# Mutating a minibinder against a bacterial HAD hydrolase family protein

The target is a bacterial HAD hydrolase family protein with the sequence: MRYIIDLDGTICDLKEPNQCYSEVKPKKNVKEALQKIVDRGDTIIIFTARHMKTCENNVELVEERIGEITKKWLNRYEIPYDQLIFGKPYGDVYIDDLAYKFKGWDEFIKDNSFEIDNFEELKK

The starting minibinder has the sequence: GELLPELEELRRAMIRLVEQHPDFEPRLRNFIEEVRANAGDAAALAEILDLYKDIVIEYEYPDDDQ

Co-folded model of the target and the binder:
Amino acid sequence: MRYIIDLDGTICDLKEPNQCYSEVKPKKNVKEALQKIVDRGDTIIIFTARHMKTCENNVELVEERIGEITKKWLNRYEIPYDQLIFGKPYGDVYIDDLAYKFKGWDEFIKDNSFEIDNFEELKK
Amino acid sequence: GELLPELEELRRAMIRLVEQHPDFEPRLRNFIEEVRANAGDAAALAEILDLYKDIVIEYEYPDDDQ
């Protein structure tokens, strides 16, 4: 399977107003949860809206300002991933028929352990 | 380059940043404490250097839309 996973609020905590992205912490159990995806031979694509509003949708500028810092952060915390993509449109609500509602990585691990067929049904 | 000269150069850059932006001061204090606590641990000091370089860059190019 190919998992498209948000960064801020999903892999790491949301940044506080006076905090830097380099200072945010990984979400609890994120490394274990993503390792289960890797262990199945599945693909992890991180897709992030970081800096998109500030950079007025200029993806080249986003990559210039926060691209290396984001990659370093992922490597520093040993977050497994196959691809990192900037340029996710920022918004308040995403509506998609292939969406898994994120409720923390503990819930994802439970779902992934018992409900593989449910994820396959989402593809339909 | 050598790790100790780079750490000192970054410390001076952060001191200048605090003069313009006093709210940066806790980060400078944390940097000094972390360097002291990891004296003699080259790998830890390299990670501290790398991290605080990025924090300085982010402070100069903030994302206020979170």
């Amino acid at each position: 399977m190919r998992y498209i996973i948000d960064l801020d609020g999903t892999i790491c905590d949301l940044k506080e107003p006076n905090q830097c992205y380099s200072e945010v912490k990984p979400k609890k159990n994120v490394k274990e949860a993503l390792q289960k995806i890797v262990d199945r031979g599945d693909t992890i694509i991180i897709f992030t809206a970081r800096h998109m509003k500030t950079c007025e949708n200029n993806v080249e500028l986003v990559e210039e300002r926060i691209g290396e810092i984001t990659k370093k952060w992922l490597n520093r915390y040993e977050i497994p991933y196959d691809q990192l993509i900037f340029g996710k449109p920022y918004g308040d609500v995403y509506i998609d028929d292939l969406a898994y509602k994120f409720k923390g990585w503990d819930e994802f691990i439970k779902d992934n352990s018992f409900e593989i067929d449910n994820f396959e049904e989402l593809k339909k | 380059g050598e790790l100790l000269p780079e750490l000192e150069e970054l410390r001076r850059a952060m001191i200048r940043l605090v003069e313009q932006h006093p709210d940066f001061e806790p980060r400078l204090r944390n940097f000094i404490e972390e360097v002291r606590a990891n004296a003699g641990d080259a790998a830890a000091l390299a990670e501290i250097l790398d991290l605080y370089k990025d924090i300085v860059i982010e402070y100069e190019y903030p994302d206020d839309d979170q």

Everything said here about structures and binding comes from computational prediction, not from measurement.

## Helix 3 of the binder

Step 1. The L51F variant shows improved predicted binding to the target. Leu51, on helix 3, rests against the target's Ser22 and Arg76, and Phe51 keeps both partners. Nearby, binder Ile55 gains contact with target Cys20 and Ser22, while binder Asp65 gives up a hydrogen bond to target Thr54. The broader aromatic side chain may seat this part of the helix more snugly. This variant becomes the template, the best design so far, on which further mutations are made.

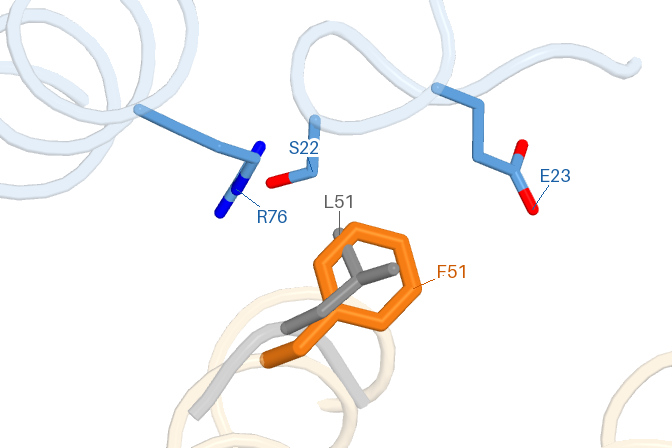
L51F beside target Ser22, Glu23 and Arg76, with the old side chain in gray, the new one in orange and the target's residues in blue. These views use one predicted model apiece and draw its polar contacts as dashes; the text counts only contacts that most of the models share.

Step 2. The predicted consequence of I55H/E58F/D64N is greatly weakened binding. In the template, Ile55 lies against target Cys20, Ser22 and Glu23, and the loop residue Asp64 only grazes target Thr54. Binder Glu58 nestles among target Cys20, Tyr21, Ile66 and Ile69, hydrogen bonding to the backbone of Tyr21 and Ser22 and to the Ser22 side chain. Phenylalanine cannot make those bonds, so E58F is the likeliest culprit. However, the mutations come together, and the variant cannot be placed reliably on the target. The template stays.

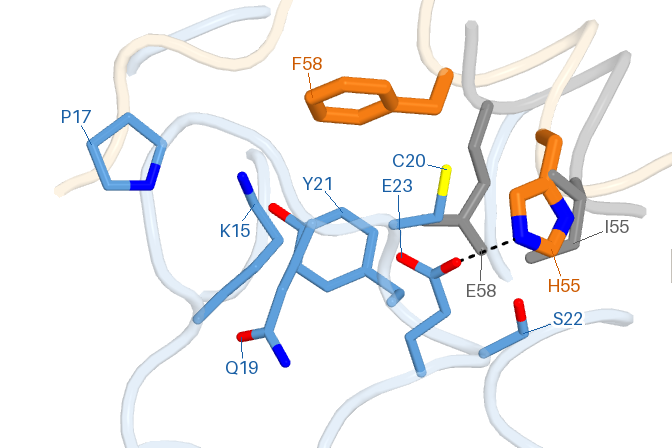
E58F and I55H, with target residues including Cys20, Tyr21, Ser22 and Glu23.

## The binder's C-terminal loop

Step 3. Against this target, P62Y is predicted to be strongly unfavorable. Pro62, in the loop after helix 3, only brushes target His51 and Thr54, and Tyr62 makes similarly faint contact with target Lys15, Gln19 and His51. The losses appear elsewhere: binder Asp63 no longer touches or hydrogen bonds to target Tyr21, and binder Glu58 leaves target Ile66. Proline restricts the backbone, so it may serve to hold its neighbors in position. Pro62 is retained.

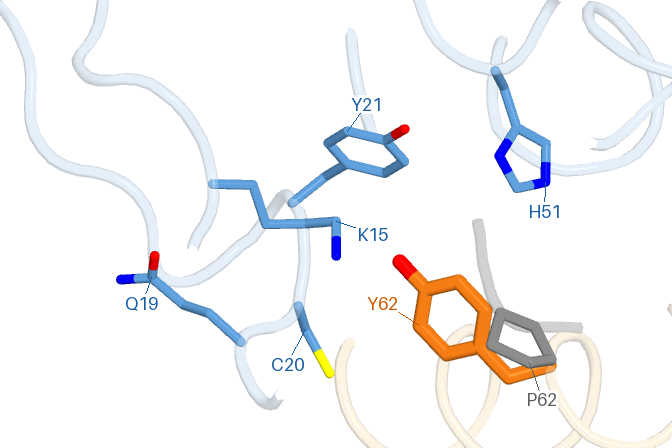
P62Y near target Lys15, Gln19, Tyr21 and His51.

Step 4. F51L/P62Y/D63E, applied to the template, yields what is modelled as a much looser binder. Leu51 keeps the partners of Phe51, and Tyr62 again only skims the target. Binder Asp63 had lain against target Tyr21 and His51, hydrogen bonding to Tyr21, Thr54 and the His51 backbone, whereas the longer Glu63 finds no lasting contact. The binder shifts, gaining salt bridges to target Arg65 and Arg76 but losing contacts made by its own Ile55 and Ile57. Because P62Y is damaging alone and F51L undoes a gain, the share due to D63E is unknown. None is kept.

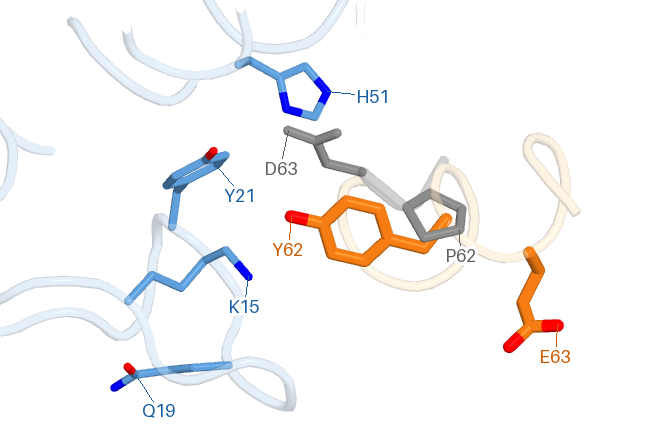
D63E and P62Y near target Lys15, Gln19, Tyr21 and His51, with the old binder laid onto the new pose.

Step 5. If D63V is made, the binder is expected to bind the target far worse. Val63 still sits against target Tyr21 and His51, but the hydrogen bonds to Tyr21, Thr54 and the His51 backbone disappear. Valine is close to aspartate in size and has no polar side-chain atoms, so this single mutation suggests that the site needs a hydrogen bond acceptor and that filling the space is not enough. The template keeps Asp63.

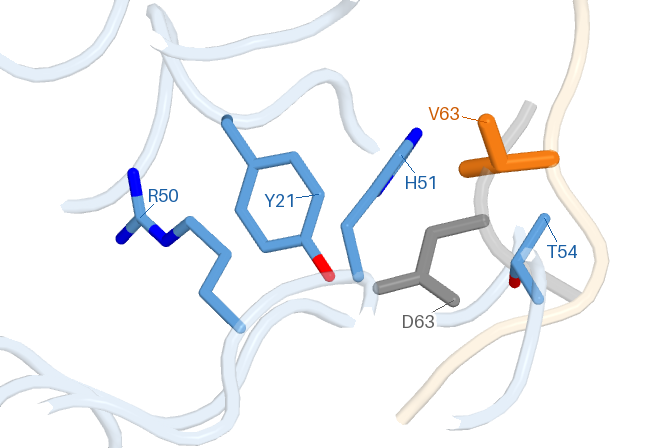
D63V among target Tyr21, Arg50, His51 and Thr54.

## Around the target's Asn18, Cys20 and Glu23

Step 6. R27N/D64H/Q66D is flagged for a predicted loss of affinity. Arg27, on helix 2, forms a salt bridge with target Glu23 and a hydrogen bond to the backbone of target Asn18. The short, neutral Asn27 loses both and scarcely reaches Glu23. In the binder's loop, His64 makes a backbone hydrogen bond to target Thr54, and position 66 trades a glancing contact with target Lys15 for one with Lys53. Binder Phe51 and Ile55 also lose touch with target Arg76 and Ser22, respectively. Losing the arginine is a plausible cause, though it is not isolated, and the variant is dropped.

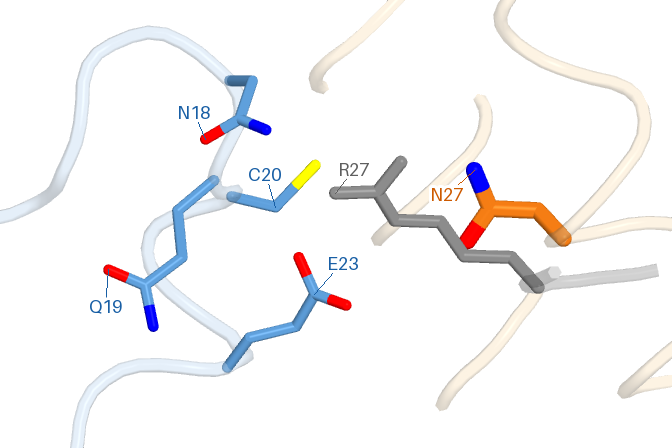
R27N facing target Asn18, Gln19, Cys20 and Glu23.

Step 7. The V18I/R27K/D50E variant shows essentially unchanged predicted binding. Binder position 18, on helix 1, has no stable contact with the target as either residue. Lys27 reproduces the arginine's bonds to target Asn18 and Glu23, and Glu50, on helix 3, preserves the aspartate's salt bridge with target Lys72. Each mutation conserves the side chain's chemistry, which probably explains the tolerance. With no gain, the template is left as it is.

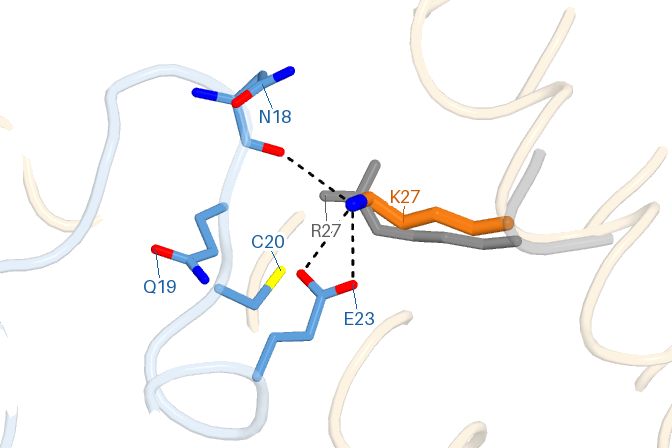
R27K beside target Asn18, Gln19, Cys20 and Glu23.

Step 8. The computed consequence of Y59F is preserved binding. Tyr59, on helix 3, leans on target Cys20, and Phe59 does the same, although binder Ile55 slips away from target Ser22. The two rings differ only by a hydroxyl, which appears dispensable in this template. The mutation is not adopted.

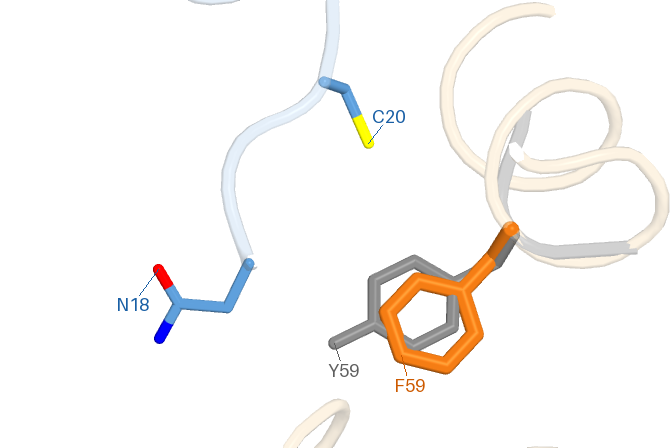
Y59F next to target Asn18 and Cys20.

Step 9. For binding to this target, Y59H is predicted to be highly unfavorable. His59 loses the contact with target Cys20 and settles on no other partner. Binder Ile55 again leaves target Ser22, and binder Asp63 loses its hydrogen bond to the backbone of target His51 while coming to touch target Lys15. Taken with Y59F, this suggests that position 59 needs a large, fairly hydrophobic ring, and that histidine is too small or too polar. Tyr59 stays.

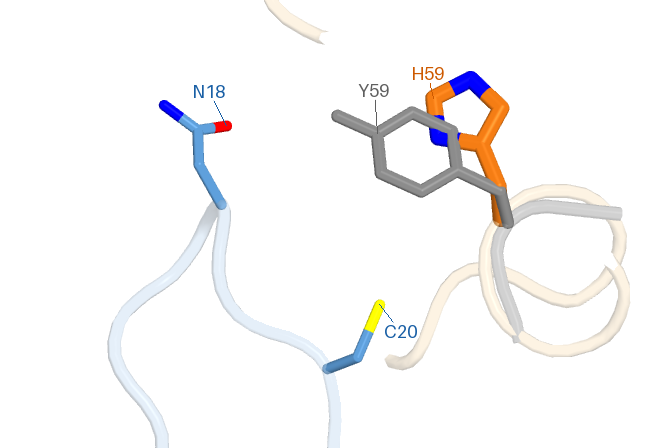
Y59H next to target Asn18 and Cys20.

## The flanks of helix 3 and neighboring helix 2

Step 10. Applying I55N/I57W/Q66V yields a binder predicted to hold the target more tightly. Asn55 keeps the isoleucine's contact with target Cys20 and now hydrogen bonds to target Ser22 and Glu23. Where Ile57 lay against target Ile69, Trp57 hydrogen bonds to the backbone of target Arg65, as an indole NH can and an aliphatic side chain cannot. At the binder's C terminus, Val66 settles against target Lys15, which Gln66 only brushed. Binder Tyr59 also gains a hydrogen bond to the backbone of target Asn18. This step alone cannot divide the credit, and all three mutations enter the template.

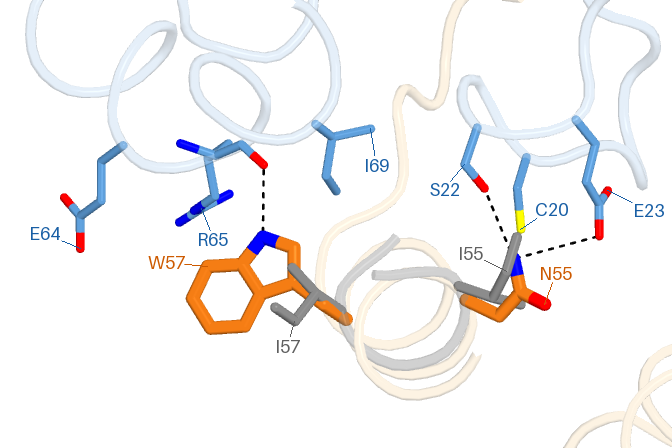
I55N and I57W with target Cys20, Ser22, Glu23, Glu64, Arg65 and Ile69.

Step 11. If R27K is made on the new template, the binder is expected to bind about equally well. Lys27 retains the salt bridge to target Glu23 and the hydrogen bond to the Asn18 backbone, and also touches target Cys20. Binder Phe51 gains contact with Glu23, while binder Asn55 loses its hydrogen bond to it. Either long, positively charged side chain seems to serve here, and the template keeps Arg27.

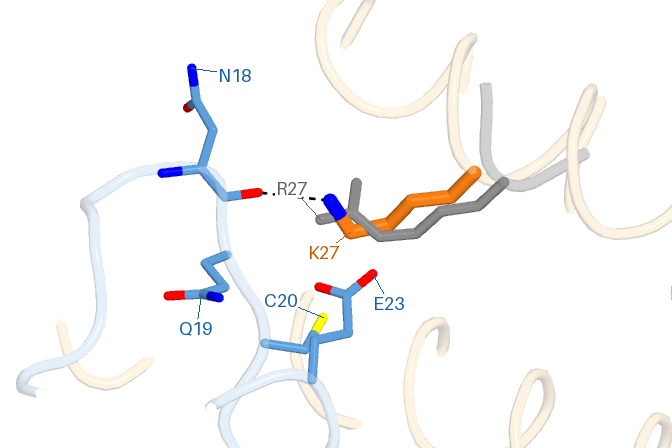
R27K with target Asn18, Gln19, Cys20 and Glu23.

Step 12. W57I is flagged for a large predicted loss of affinity. Ile57 regains its contact with target Ile69 but gives up the hydrogen bond to the backbone of target Arg65. Hydrogen bonds also vanish between binder Asn55 and target Glu23, and between binder Asp63 and the backbone of target His51. This reversal isolates Trp57 as important to the template, perhaps because it steadies the helix and the loop beyond it. The tryptophan is retained.

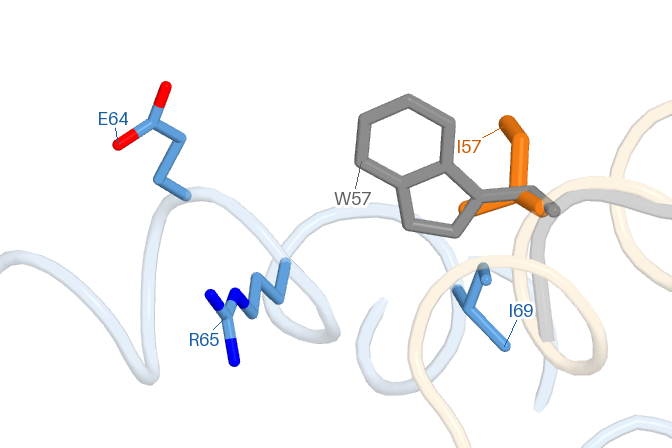
W57I beside target Glu64, Arg65 and Ile69.

## The acidic residues and the binder's tail

Step 13. The F51Y/E58I/D65E variant shows sharply reduced predicted binding. In the template, Phe51 meets target Ser22 and Arg76, Glu58 hydrogen bonds to target Tyr21 and Ser22, and Asp65 touches target Lys53 and bonds to the Thr54 backbone. The variant has no trustworthy docked arrangement, so its contacts cannot be read. As in step 2, this follows the replacement of Glu58 by a nonpolar residue, which points to that carboxylate as an anchor, although neither step changes it alone. All three mutations are discarded.

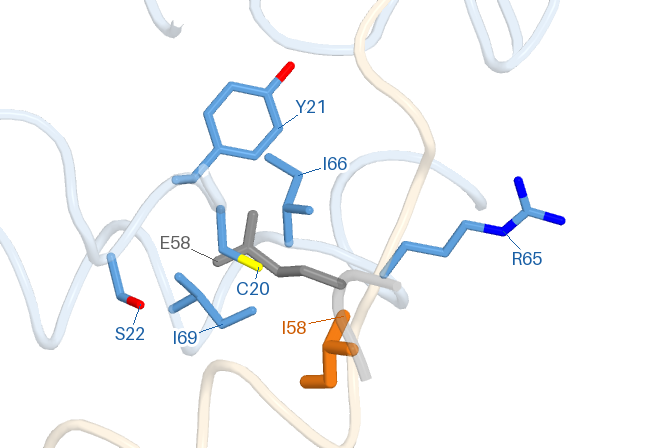
E58I among target Cys20, Tyr21, Ser22, Arg65, Ile66 and Ile69.

Step 14. The predicted consequence of V66Q is that binding is preserved. Val66 rests on target Lys15, whereas Gln66 has no persistent partner. Chain ends are often mobile, which may be why this contact is worth so little, and Q66V probably contributes little to the gain in step 10. Val66 remains in the template.

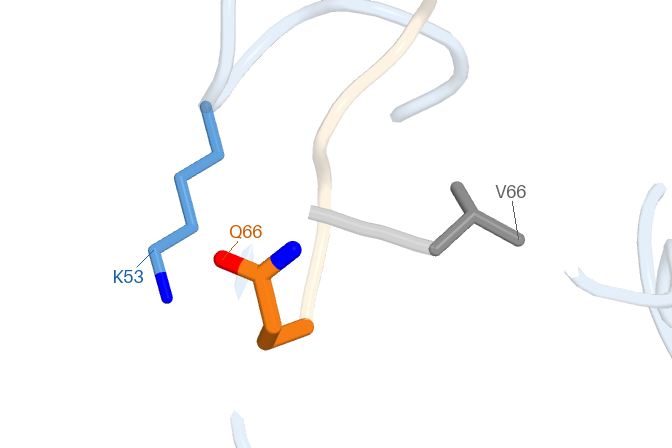
V66Q and target Lys53, with the old binder laid onto the new pose.

Step 15. Against this target, D54L/P62L/D63Y is computed to be strongly unfavorable. Asp54, on helix 3, touches target Ile69 and forms a salt bridge with target Lys72. Leu54 touches both, along with target Glu68, but cannot pair with a charge. Leu62 only grazes target Gln19, and Tyr63 loses the aspartate's whole hydrogen bond network without finding a stable contact.

The binder shifts, so that its Glu34 pairs with target Arg76, its Tyr61 hydrogen bonds to target His51, and its Trp57 trades the bond to target Arg65 for contact with Ile69. Binder Asn55 and Glu58 come away from target Cys20 and Ile66, respectively. The outcome fits the earlier sensitivity of positions 62 and 63, so it says little about D54L itself. The template is unchanged.

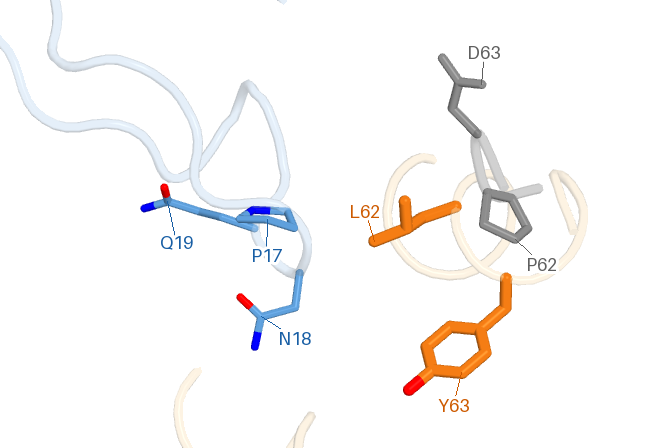
D63Y and P62L near target Pro17, Asn18 and Gln19, with the old binder laid onto the new pose.

## Helices 1 and 3

Step 16. L4M yields a binder predicted to be roughly equivalent to the template. Position 4 lies on helix 1, and neither leucine nor methionine makes sustained contact with the target there. Exchanging similar hydrophobic residues away from the interface presumably disturbs little. Leu4 is kept.

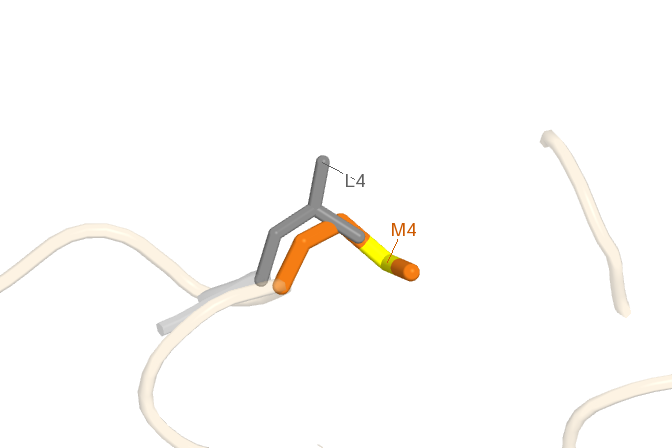
L4M, with no target residue close enough to be drawn.

Step 17. If N55I is made, the binder is expected to bind about as well as the template. Ile55 lies against target Cys20 and Glu23 but lacks the asparagine's hydrogen bonds to Ser22 and Glu23, and binder Tyr59 loses its bond to the backbone of target Asn18. Hydrogen bonds at an interface replace bonds to water, so these may bring little net benefit. Asn55 stays. Of the mutations from step 10, only I57W is costly to reverse, making it the likely main source of that gain.

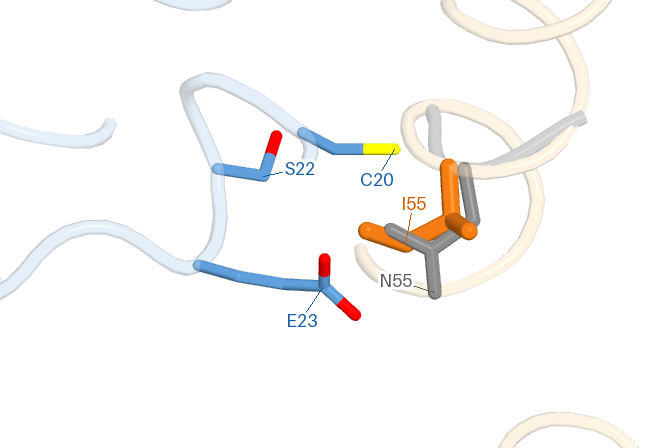
N55I beside target Cys20, Ser22 and Glu23.

## The whole interface

The best design overall carries L51F/I55N/I57W/Q66V. It is predicted to bind far better than the starting design, and its interface is modelled with confidence.

Its sequence is: GELLPELEELRRAMIRLVEQHPDFEPRLRNFIEEVRANAGDAAALAEILDFYKDNVWEYEYPDDDV

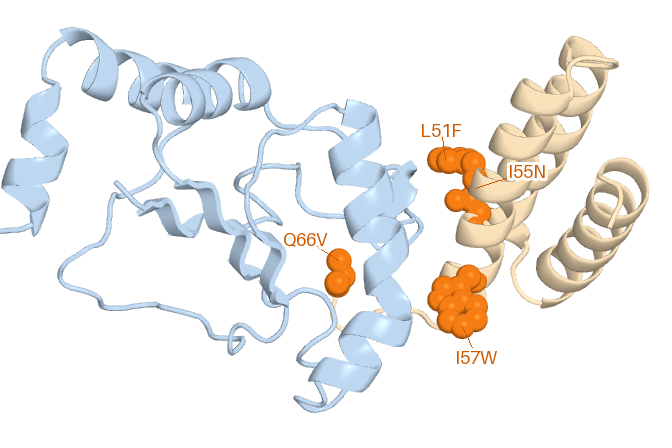
The whole final complex, with the target in pale blue, the binder in pale orange and the side chains that differ from the start as orange spheres.

The predictions favor a binder that places carboxylates where the target offers hydrogen bonds. Binder Asp63 engages target Tyr21, His51 and Thr54, and binder Glu58 engages target Tyr21 and Ser22, though the case for Glu58 rests on combined mutations. Around these, the predictions favor aromatic residues on helix 3: phenylalanine at 51 against target Ser22 and Arg76, tryptophan at 57 to reach the backbone of target Arg65, and tyrosine or phenylalanine at 59 against target Cys20. They also favor proline at 62, probably to shape the loop, and arginine or lysine at 27 opposite target Glu23.

Acidic residues at binder positions 50 and 54 complement target Lys72, but their importance is not tested separately. Positions 55 and 66 accept both the polar and the aliphatic residues compared singly, and helix 1 tolerates the conservative mutations tried. The changes the predictions argue against are nonpolar residues at 58 or 63, histidine at 59, a return to isoleucine at 57, replacement of Pro62 and, less certainly, a short neutral side chain at 27.